# Side-chain substitutions in a minibinder against TsaE

The starting design is an 81-residue minibinder directed at the tRNA threonylcarbamoyladenosine biosynthesis protein TsaE from Desulfuromonas thiophila. Nothing here has been measured: all structures and outcomes are computed predictions.

Target sequence: MRLCCLVSNSPAQTGQIGWQLGQWLDAPCRILLQGDLGCGKTCLATALARGLGVPPQQPVASPTYTLMNSYQGRLPLYHFDLYRLAGAEELEDLGFDEFLYANGVSLVEWPDRDPRLQKDALRIQLRWLESESRELSFFADTLFQQQHAVLCHRIRTLAGLVPPDR

Starting binder: SPIISVLLVNNSLLIYFRNEEAAEEEFEEIKEALEEDPDELLEEIEDFVQYEDLWDEIKDFVYENDLEADPDKPTLFITPK

Backbone model:
């Protein structure tokens, strides 16, 4: 179910959205970042880490080759990049399943490489519009919304006075 | 301050307040500031902006546009007319 759709016209606007999302996180959850290379996933991920309280001295970068990096904010943050993942079984073989379901925030780039991740997750789809402009679409299933009702409500209100279609 | 969040999204400056009462109390003051002294508005929201580049964009947005405020409590949307 779509929660809202936002247009960001700069990396700074995208960063502030990510930072604010990080500030709002107060319970373990999975967040999926979808979008093509260069669409702003890393900008959003870095900002979310800062909003969660990861110190600015600790660099945050996509773990494309390491598969996962971990950080400590107000909650543990497990940042995955599944771009190079051959299939879901590889993730199990490497022992990373426990971090995807750990008592912390799991932030997953390229989540389609493991279809099991789609349930009980906040999904953020970034789409290029032009130059520095991106469209950010937020989706959550019923289970996620029941677990994170306040967060989902806050996300819905970011789009303004437009009534929900459903 | 009753403000908990400031964003620039969808060509709008969004101010998220602690609750509906706080948003109601601030609406008329913000509307007056947009018409008479936008520096008062900027002073109120500066501390809620994490990125210096975003702050420059917000200042440009406020100074370069004819703006109106629309409440959707506990938020306030400030948009070009």
């Amino acid at each position: 179910m779509r929660l809202c759709c936002l247009v960001s016209n700069s990396p700074a606007q995208t960063g502030q959205i990510g930072w604010q999302l990080g500030q709002w996180l107060d319970a373990p959850c999975r967040i999926l970042l979808q979008g093509d290379l260069g669409c702003g996933k890393t900008c959003l991920a870095t900002a979310l880490a800062r909003g969660l309280g990861v110190p600015p001295q600790q660099p945050v970068a996509s773990p494309t080759y390491t598969l996962m990096n971990s950080y400590q904010g107000r909650l543990p943050l497990y940042h995955f990049d599944l771009y190079r993942l051959a299939g879901a079984e590889e993730l199990e073989d490497l022992g990373f399943d426990e971090f995807l379901y750990a008592n912390g925030v799991s932030l997953v780039e390229w989540p389609d490489r493991d279809p099991r991740l789609q349930k009980d997750a906040l999904r953020i789809q970034l789409r290029w519009l032009e130059s520095e402009s991106r469209e950010l679409s937020f989706f959550a299933d019923t289970l996620f919304q029941q677990q994170h009702a306040v967060l989902c409500h806050r996300i819905r209100t970011l789009a303004g006075l437009v009534p929900p279609d459903r | 301050s009753p403000i908990i969040s400031v964003l620039l999204v969808n060509n709008s400056l969004l101010i998220y307040f602690r609750n509906e009462e706080a948003a109601e109390e601030e609406f008329e003051e913000i509307k007056e500031a947009l018409e008479e002294d936008p520096d008062e508005l900027l002073e109120e929201i500066e501390d809620f902006v994490q990125y210096e580049d975003l702050w420059d964009e917000i200042k440009d947005f406020v100074y370069e546009n004819d703006l109106e405020a629309d409440p959707d409590k506990p938020t306030l949307f400030i948009t070009p007319k």

The binder lays its first strand across a target helix. Its Ser5 hydrogen-bonds to target Gln20, its Leu7 and Val9 cover target Ile17, and its Asn10 pairs backbone to backbone with target Val7. The binder's Val6, Phe48 and Gln50 make backbone hydrogen bonds with target Gln16, while its Leu14 and Phe77 lie against target Leu158.

Each mutant is compared with the template, meaning the best design up to that point.

## Pro74→Glu

This substitution in a binder loop is predicted to stabilize the complex. Proline has no lasting contact with the target, whereas glutamate lies against target Arg154 and forms a salt bridge with it. The binder also shifts: its Ile4 and Ser5 engage target Trp24, while its Leu7, Leu8 and Val9 give up some contacts. A carboxylate plausibly suits this basic patch, though the shift may contribute too. The mutant becomes the template.

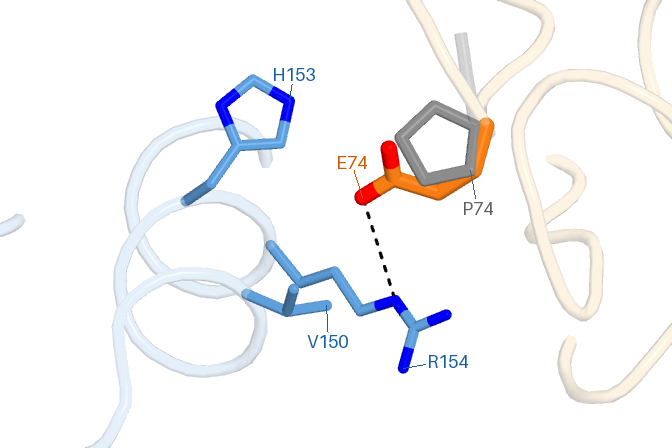
Pro74→Glu near target Val150, His153 and Arg154, with the old binder laid onto the new pose, the old side chain gray, the new one orange and target residues blue. Dashes in these pictures mark polar contacts in a single prediction; only those that persist from model to model count as bonds in the text.

## Tyr51→Leu

Predicted affinity falls when leucine replaces this loop tyrosine. The ring spans target Ala12, Gly15 and Gln16, but leucine reaches only Ala12. Glycine leaves a helix surface exposed, and a broad, flat ring probably covers that spot better than a shorter, branched side chain can. Tyrosine stays.

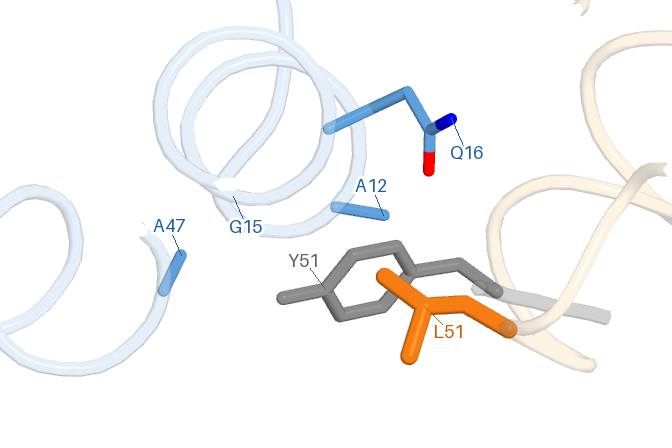
Tyr51→Leu beside target Ala12, Gly15, Gln16 and Ala47.

## Leu7→Ser

Serine at this position in the first strand is predicted to destabilize the complex severely. Leucine rests against target Gln16 and Ile17, while serine only grazes Ile17, Gln20 and Leu158. A small polar group is likely a poor partner for the hydrophobic surface of Ile17 and Leu158. New contacts from the binder's Leu8 and Val9 do not make up the difference.

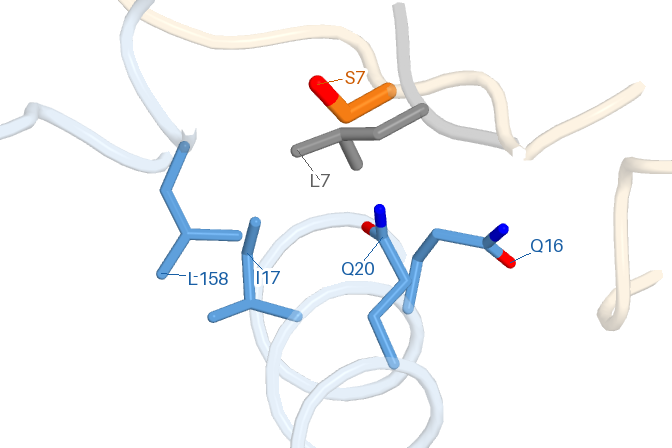
Leu7→Ser among target Gln16, Ile17, Gln20 and Leu158.

## Gln50→Lys

With lysine in this loop position, predicted affinity falls sharply. Both residues lie against target Trp19, but the backbone hydrogen bond with target Gln16 disappears in the mutant. The binder's Ile4 also loses its hold on target Gln23 and Trp24. The longer, charged side chain may unsettle the loop, so that keeping the tryptophan contact is not enough.

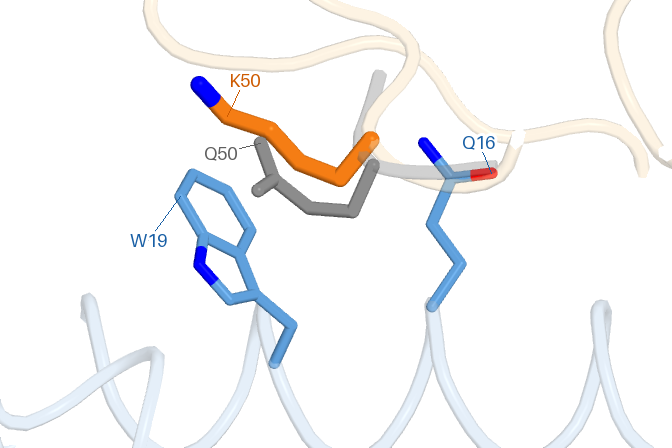
Gln50→Lys next to target Gln16 and Trp19.

## Leu14→Phe

Enlarging this residue in the second strand is predicted to destabilize the complex greatly. In the template, leucine only brushes target Thr157 and Leu158. The mutant cannot be placed reliably on the target, so its contacts are unknown. The ring may be too bulky for the interface or for the binder's own fold; a light contact need not mean spare room.

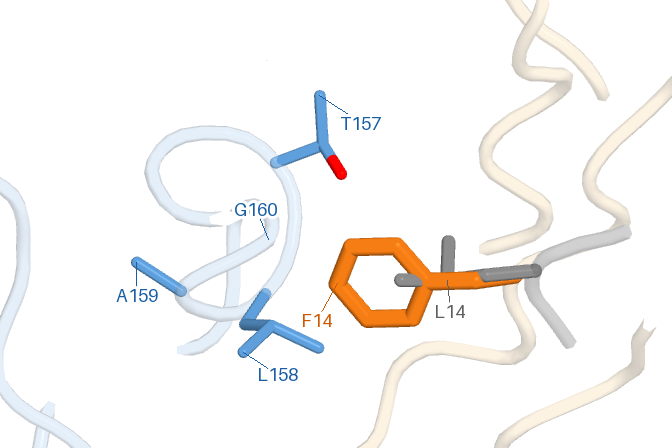
Leu14→Phe with target Thr157, Leu158, Ala159 and Gly160.

## Phe48→Tyr

Adding a hydroxyl to this ring in the binder's second helix brings a steep fall in predicted affinity. The backbone hydrogen bond with target Gln16 survives. Farther away, binder Ile4 loses its packing with target Trp24, and binder Glu74 its packing with target Arg154. The contacts at position 48 itself do not explain the result.

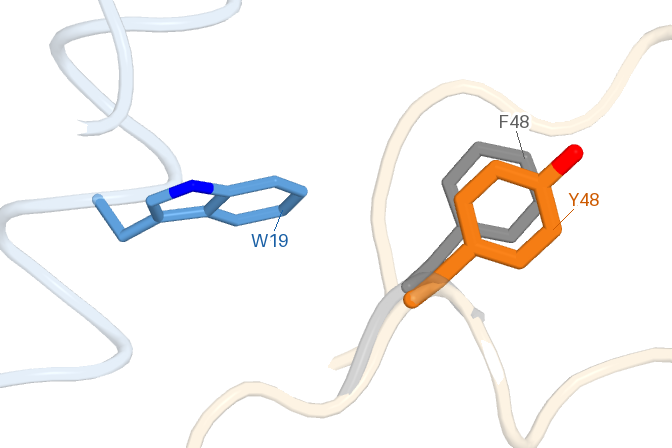
Phe48→Tyr near target Trp19.

## Leu54→Phe

This substitution in the binder's third helix is predicted to destabilize the complex strongly. Leucine fits against target Ala12, Gln13 and Gln16; phenylalanine keeps the glutamines but loses Ala12. Contacts also rearrange along the binder's first strand, where Val9 gains partners and Ile4 and Ser5 lose them. The rigid ring probably fits this stretch of target helix less closely and nudges the binder aside.

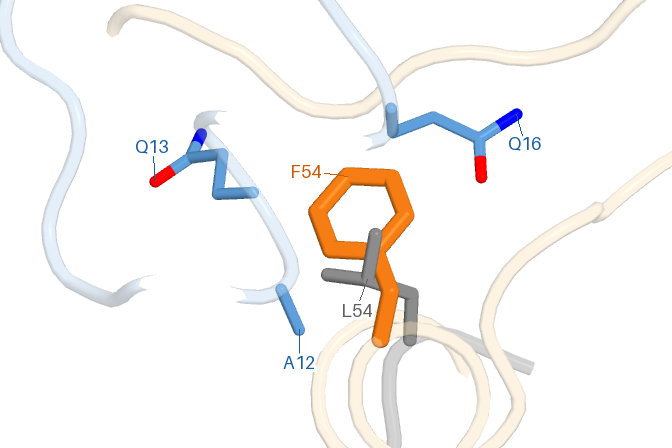
Leu54→Phe against target Ala12, Gln13 and Gln16.

## Leu7→Ala

Predicted affinity falls a long way when leucine is trimmed to alanine. Leucine lies against target Gln16 and Ile17, but the model offers no dependable placement for the mutant. Since alanine is nonpolar, the result suggests that polarity alone does not account for the serine outcome. The position seems to need enough bulk to reach the target.

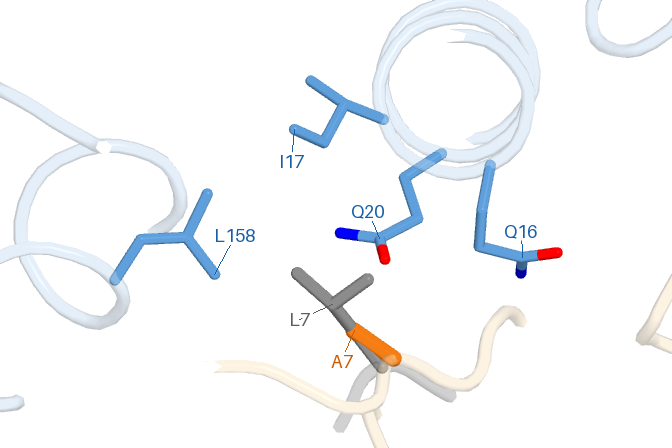
Leu7→Ala with target Gln16, Ile17, Gln20 and Leu158.

## Tyr16→Met

Methionine in the binder's second strand is predicted to stabilize the complex substantially. Tyrosine touches target Gln20, Trp24, Arg154 and Thr157 and hydrogen-bonds to Thr157. Methionine keeps only Trp24 and Arg154.

The likely benefit lies elsewhere. The binder's Leu7 regains target Leu158, its Leu8 regains Gln13 and its Val9 regains Ile17, although its Ile4 and Ser5 give up contacts around target Trp24. A slender, flexible side chain may let the first strand settle where the ring held it off. This mutant, which retains Glu74, becomes the template.

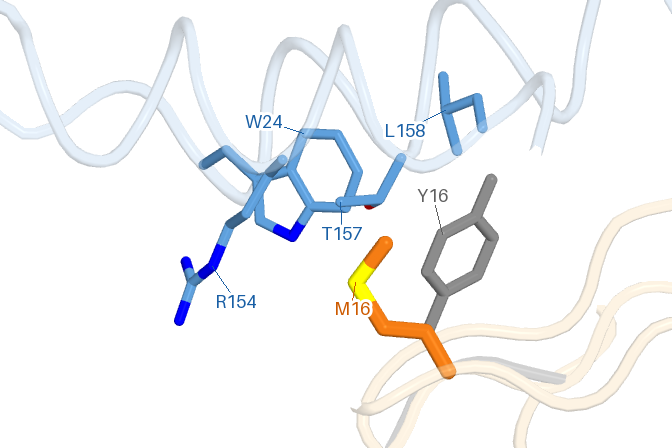
Tyr16→Met among target Trp24, Arg154, Thr157 and Leu158, with the old binder laid onto the new pose.

## Ser12→Gln

Predicted affinity is essentially unchanged by this substitution in the second strand. Serine makes no persistent target contact, and the longer glutamine just skims target Leu161. The position appears to lie at the rim, where either polar residue can be accommodated. The template keeps serine.

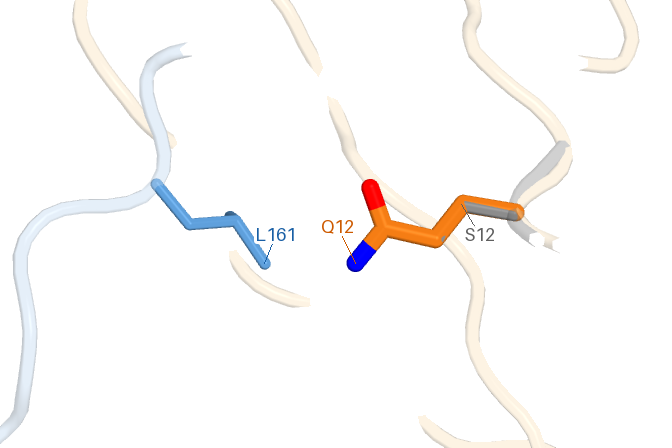
Ser12→Gln near target Leu161.

## Val49→Met

A large fall in predicted affinity follows this loop substitution. Valine and methionine both make only glancing contact with target Gln16. Elsewhere, binder Val6 loses its backbone hydrogen bond with that glutamine, binder Tyr51 leaves target Trp19, and binder Phe77 leaves target Leu158, although other contacts form. The effect is probably indirect, with compact valine helping to shape the loop that faces the target helix.

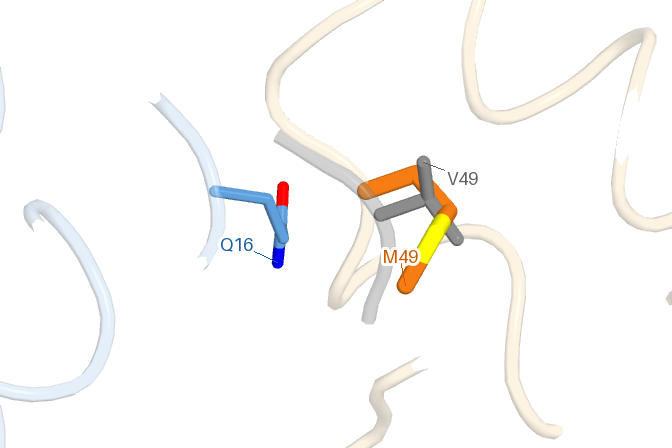
Val49→Met beside target Gln16.

## Phe77→Tyr

Tyrosine in the fourth strand leaves the predicted stability of the complex about the same. Phenylalanine covers target Leu158, Ala159 and Gly160. Tyrosine keeps only Gly160 of these but hydrogen-bonds to the backbone of target Thr157. The polar gain may roughly offset the lost packing, and phenylalanine is retained.

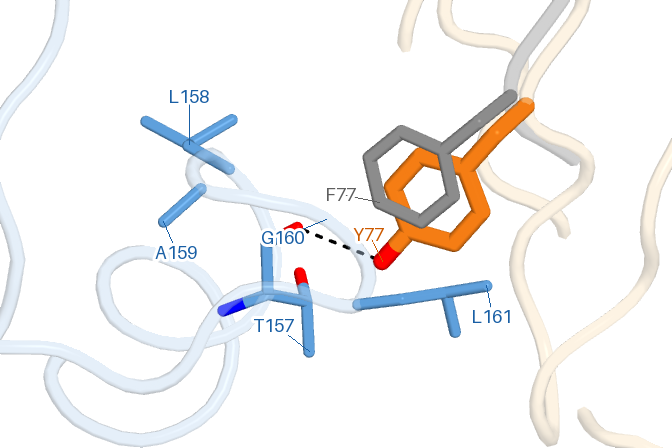
Phe77→Tyr alongside target Thr157, Leu158, Ala159, Gly160 and Leu161.

## Leu7→Trp

Tryptophan here is predicted to destabilize the complex severely. In the current template, leucine sits among target Gln16, Ile17 and Leu158, whereas the mutant's position on the target is too uncertain to interpret. The indole may exceed the available space, implying an upper size limit as well as the lower one suggested by serine and alanine.

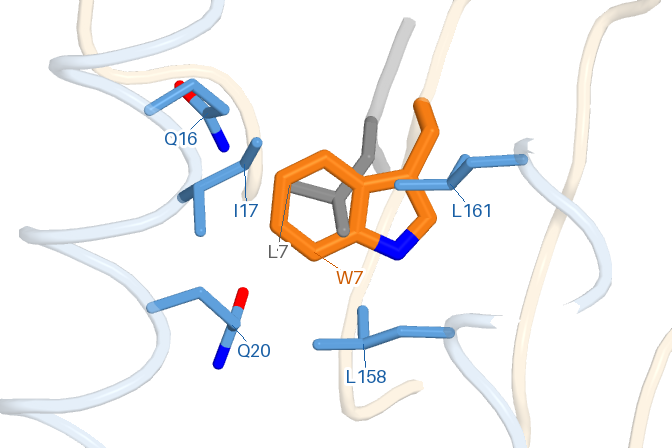
Leu7→Trp with target Gln16, Ile17, Gln20, Leu158 and Leu161.

## Glu74→Asn

Predicted affinity falls with this shorter, neutral residue. In the current template, glutamate lies against target His153 and hydrogen-bonds to it, rather than pairing with Arg154 as it did earlier. Asparagine makes only a faint contact with target Thr157, and binder Met16 loses target Arg154. Together with the proline comparison, this suggests that glutamate's reach, its charge or both are useful here.

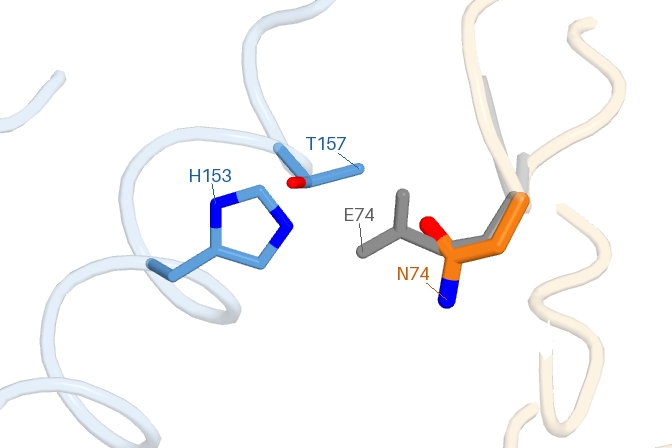
Glu74→Asn near target His153 and Thr157.

## Met16→Gln

This substitution is predicted to have little effect on affinity. Methionine lies against target Trp24 and Arg154. Glutamine keeps the tryptophan contact and hydrogen-bonds to target Thr157 and the backbone of Arg154, while binder Ser5 loses its hydrogen bond to target Gln20. Both residues are unbranched near the backbone and flexible, so shape probably matters more than polarity in their advantage over tyrosine. Methionine stays.

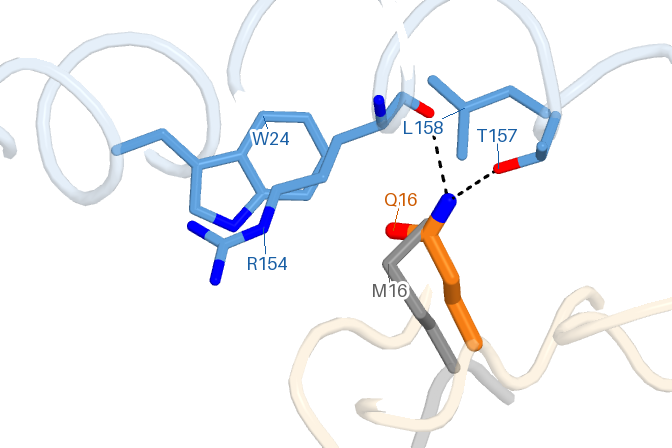
Met16→Gln among target Trp24, Arg154, Thr157 and Leu158.

## Leu7→Phe

With phenylalanine, predicted affinity holds roughly level. The ring keeps leucine's contacts with target Ile17 and Leu158, gives up Gln16, and reaches Gln20 and Trp24. The site thus appears to accept a medium to large hydrophobic residue, with tryptophan beyond its limit. The template keeps leucine.

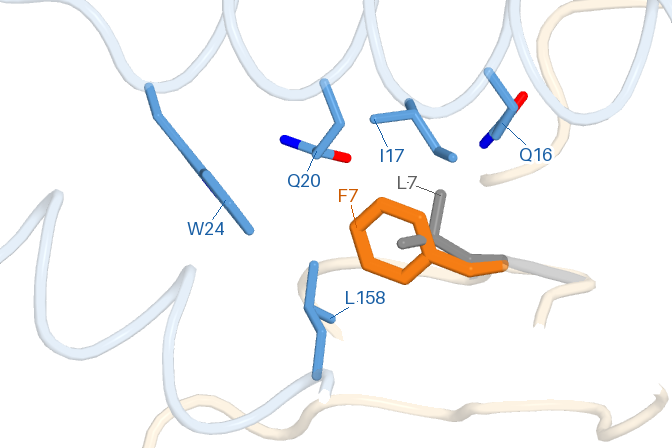
Leu7→Phe among target Gln16, Ile17, Gln20, Trp24 and Leu158.

## The final design

The best design overall is Tyr16→Met/Pro74→Glu. Its predicted affinity is far above that of the starting binder, and its interface is modelled with confidence.

Final binder: SPIISVLLVNNSLLIMFRNEEAAEEEFEEIKEALEEDPDELLEEIEDFVQYEDLWDEIKDFVYENDLEADPDKETLFITPK

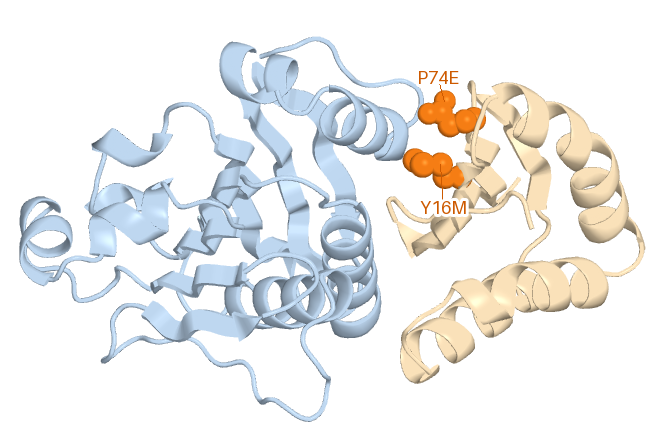
The whole final complex, with the target pale blue, the binder pale orange and the side chains that differ from the start as orange spheres.

## What the target asks of a binder

The predictions favor a hydrophobic center over target Ile17 and Leu158, with leucine or phenylalanine at binder position 7, flanked by Val9 and Leu14. Either phenylalanine or tyrosine serves at binder position 77. Toward target Trp24 and Arg154, they favor flexible methionine or glutamine at binder position 16, and near target His153 and Arg154 they favor glutamate at position 74.

Along the target helix carrying Gln16, the models favor keeping the binder's Phe48, Val49, Gln50, Tyr51 and Leu54, since the substitution tried at each lowers predicted affinity. Backbone hydrogen bonds with target Gln16 persist in the final model, as do the bonds from binder Ser5 to target Gln20, Asn10 to Val7, and Glu57 to Ser10 and Gln13, though these three binder residues remain untested.

The predictions argue against very small residues or tryptophan at binder position 7, phenylalanine at 14 or 54, and tyrosine at 16 or 48. Even where a binder side chain hardly meets the target, as at position 49, a longer replacement can carry a large predicted cost.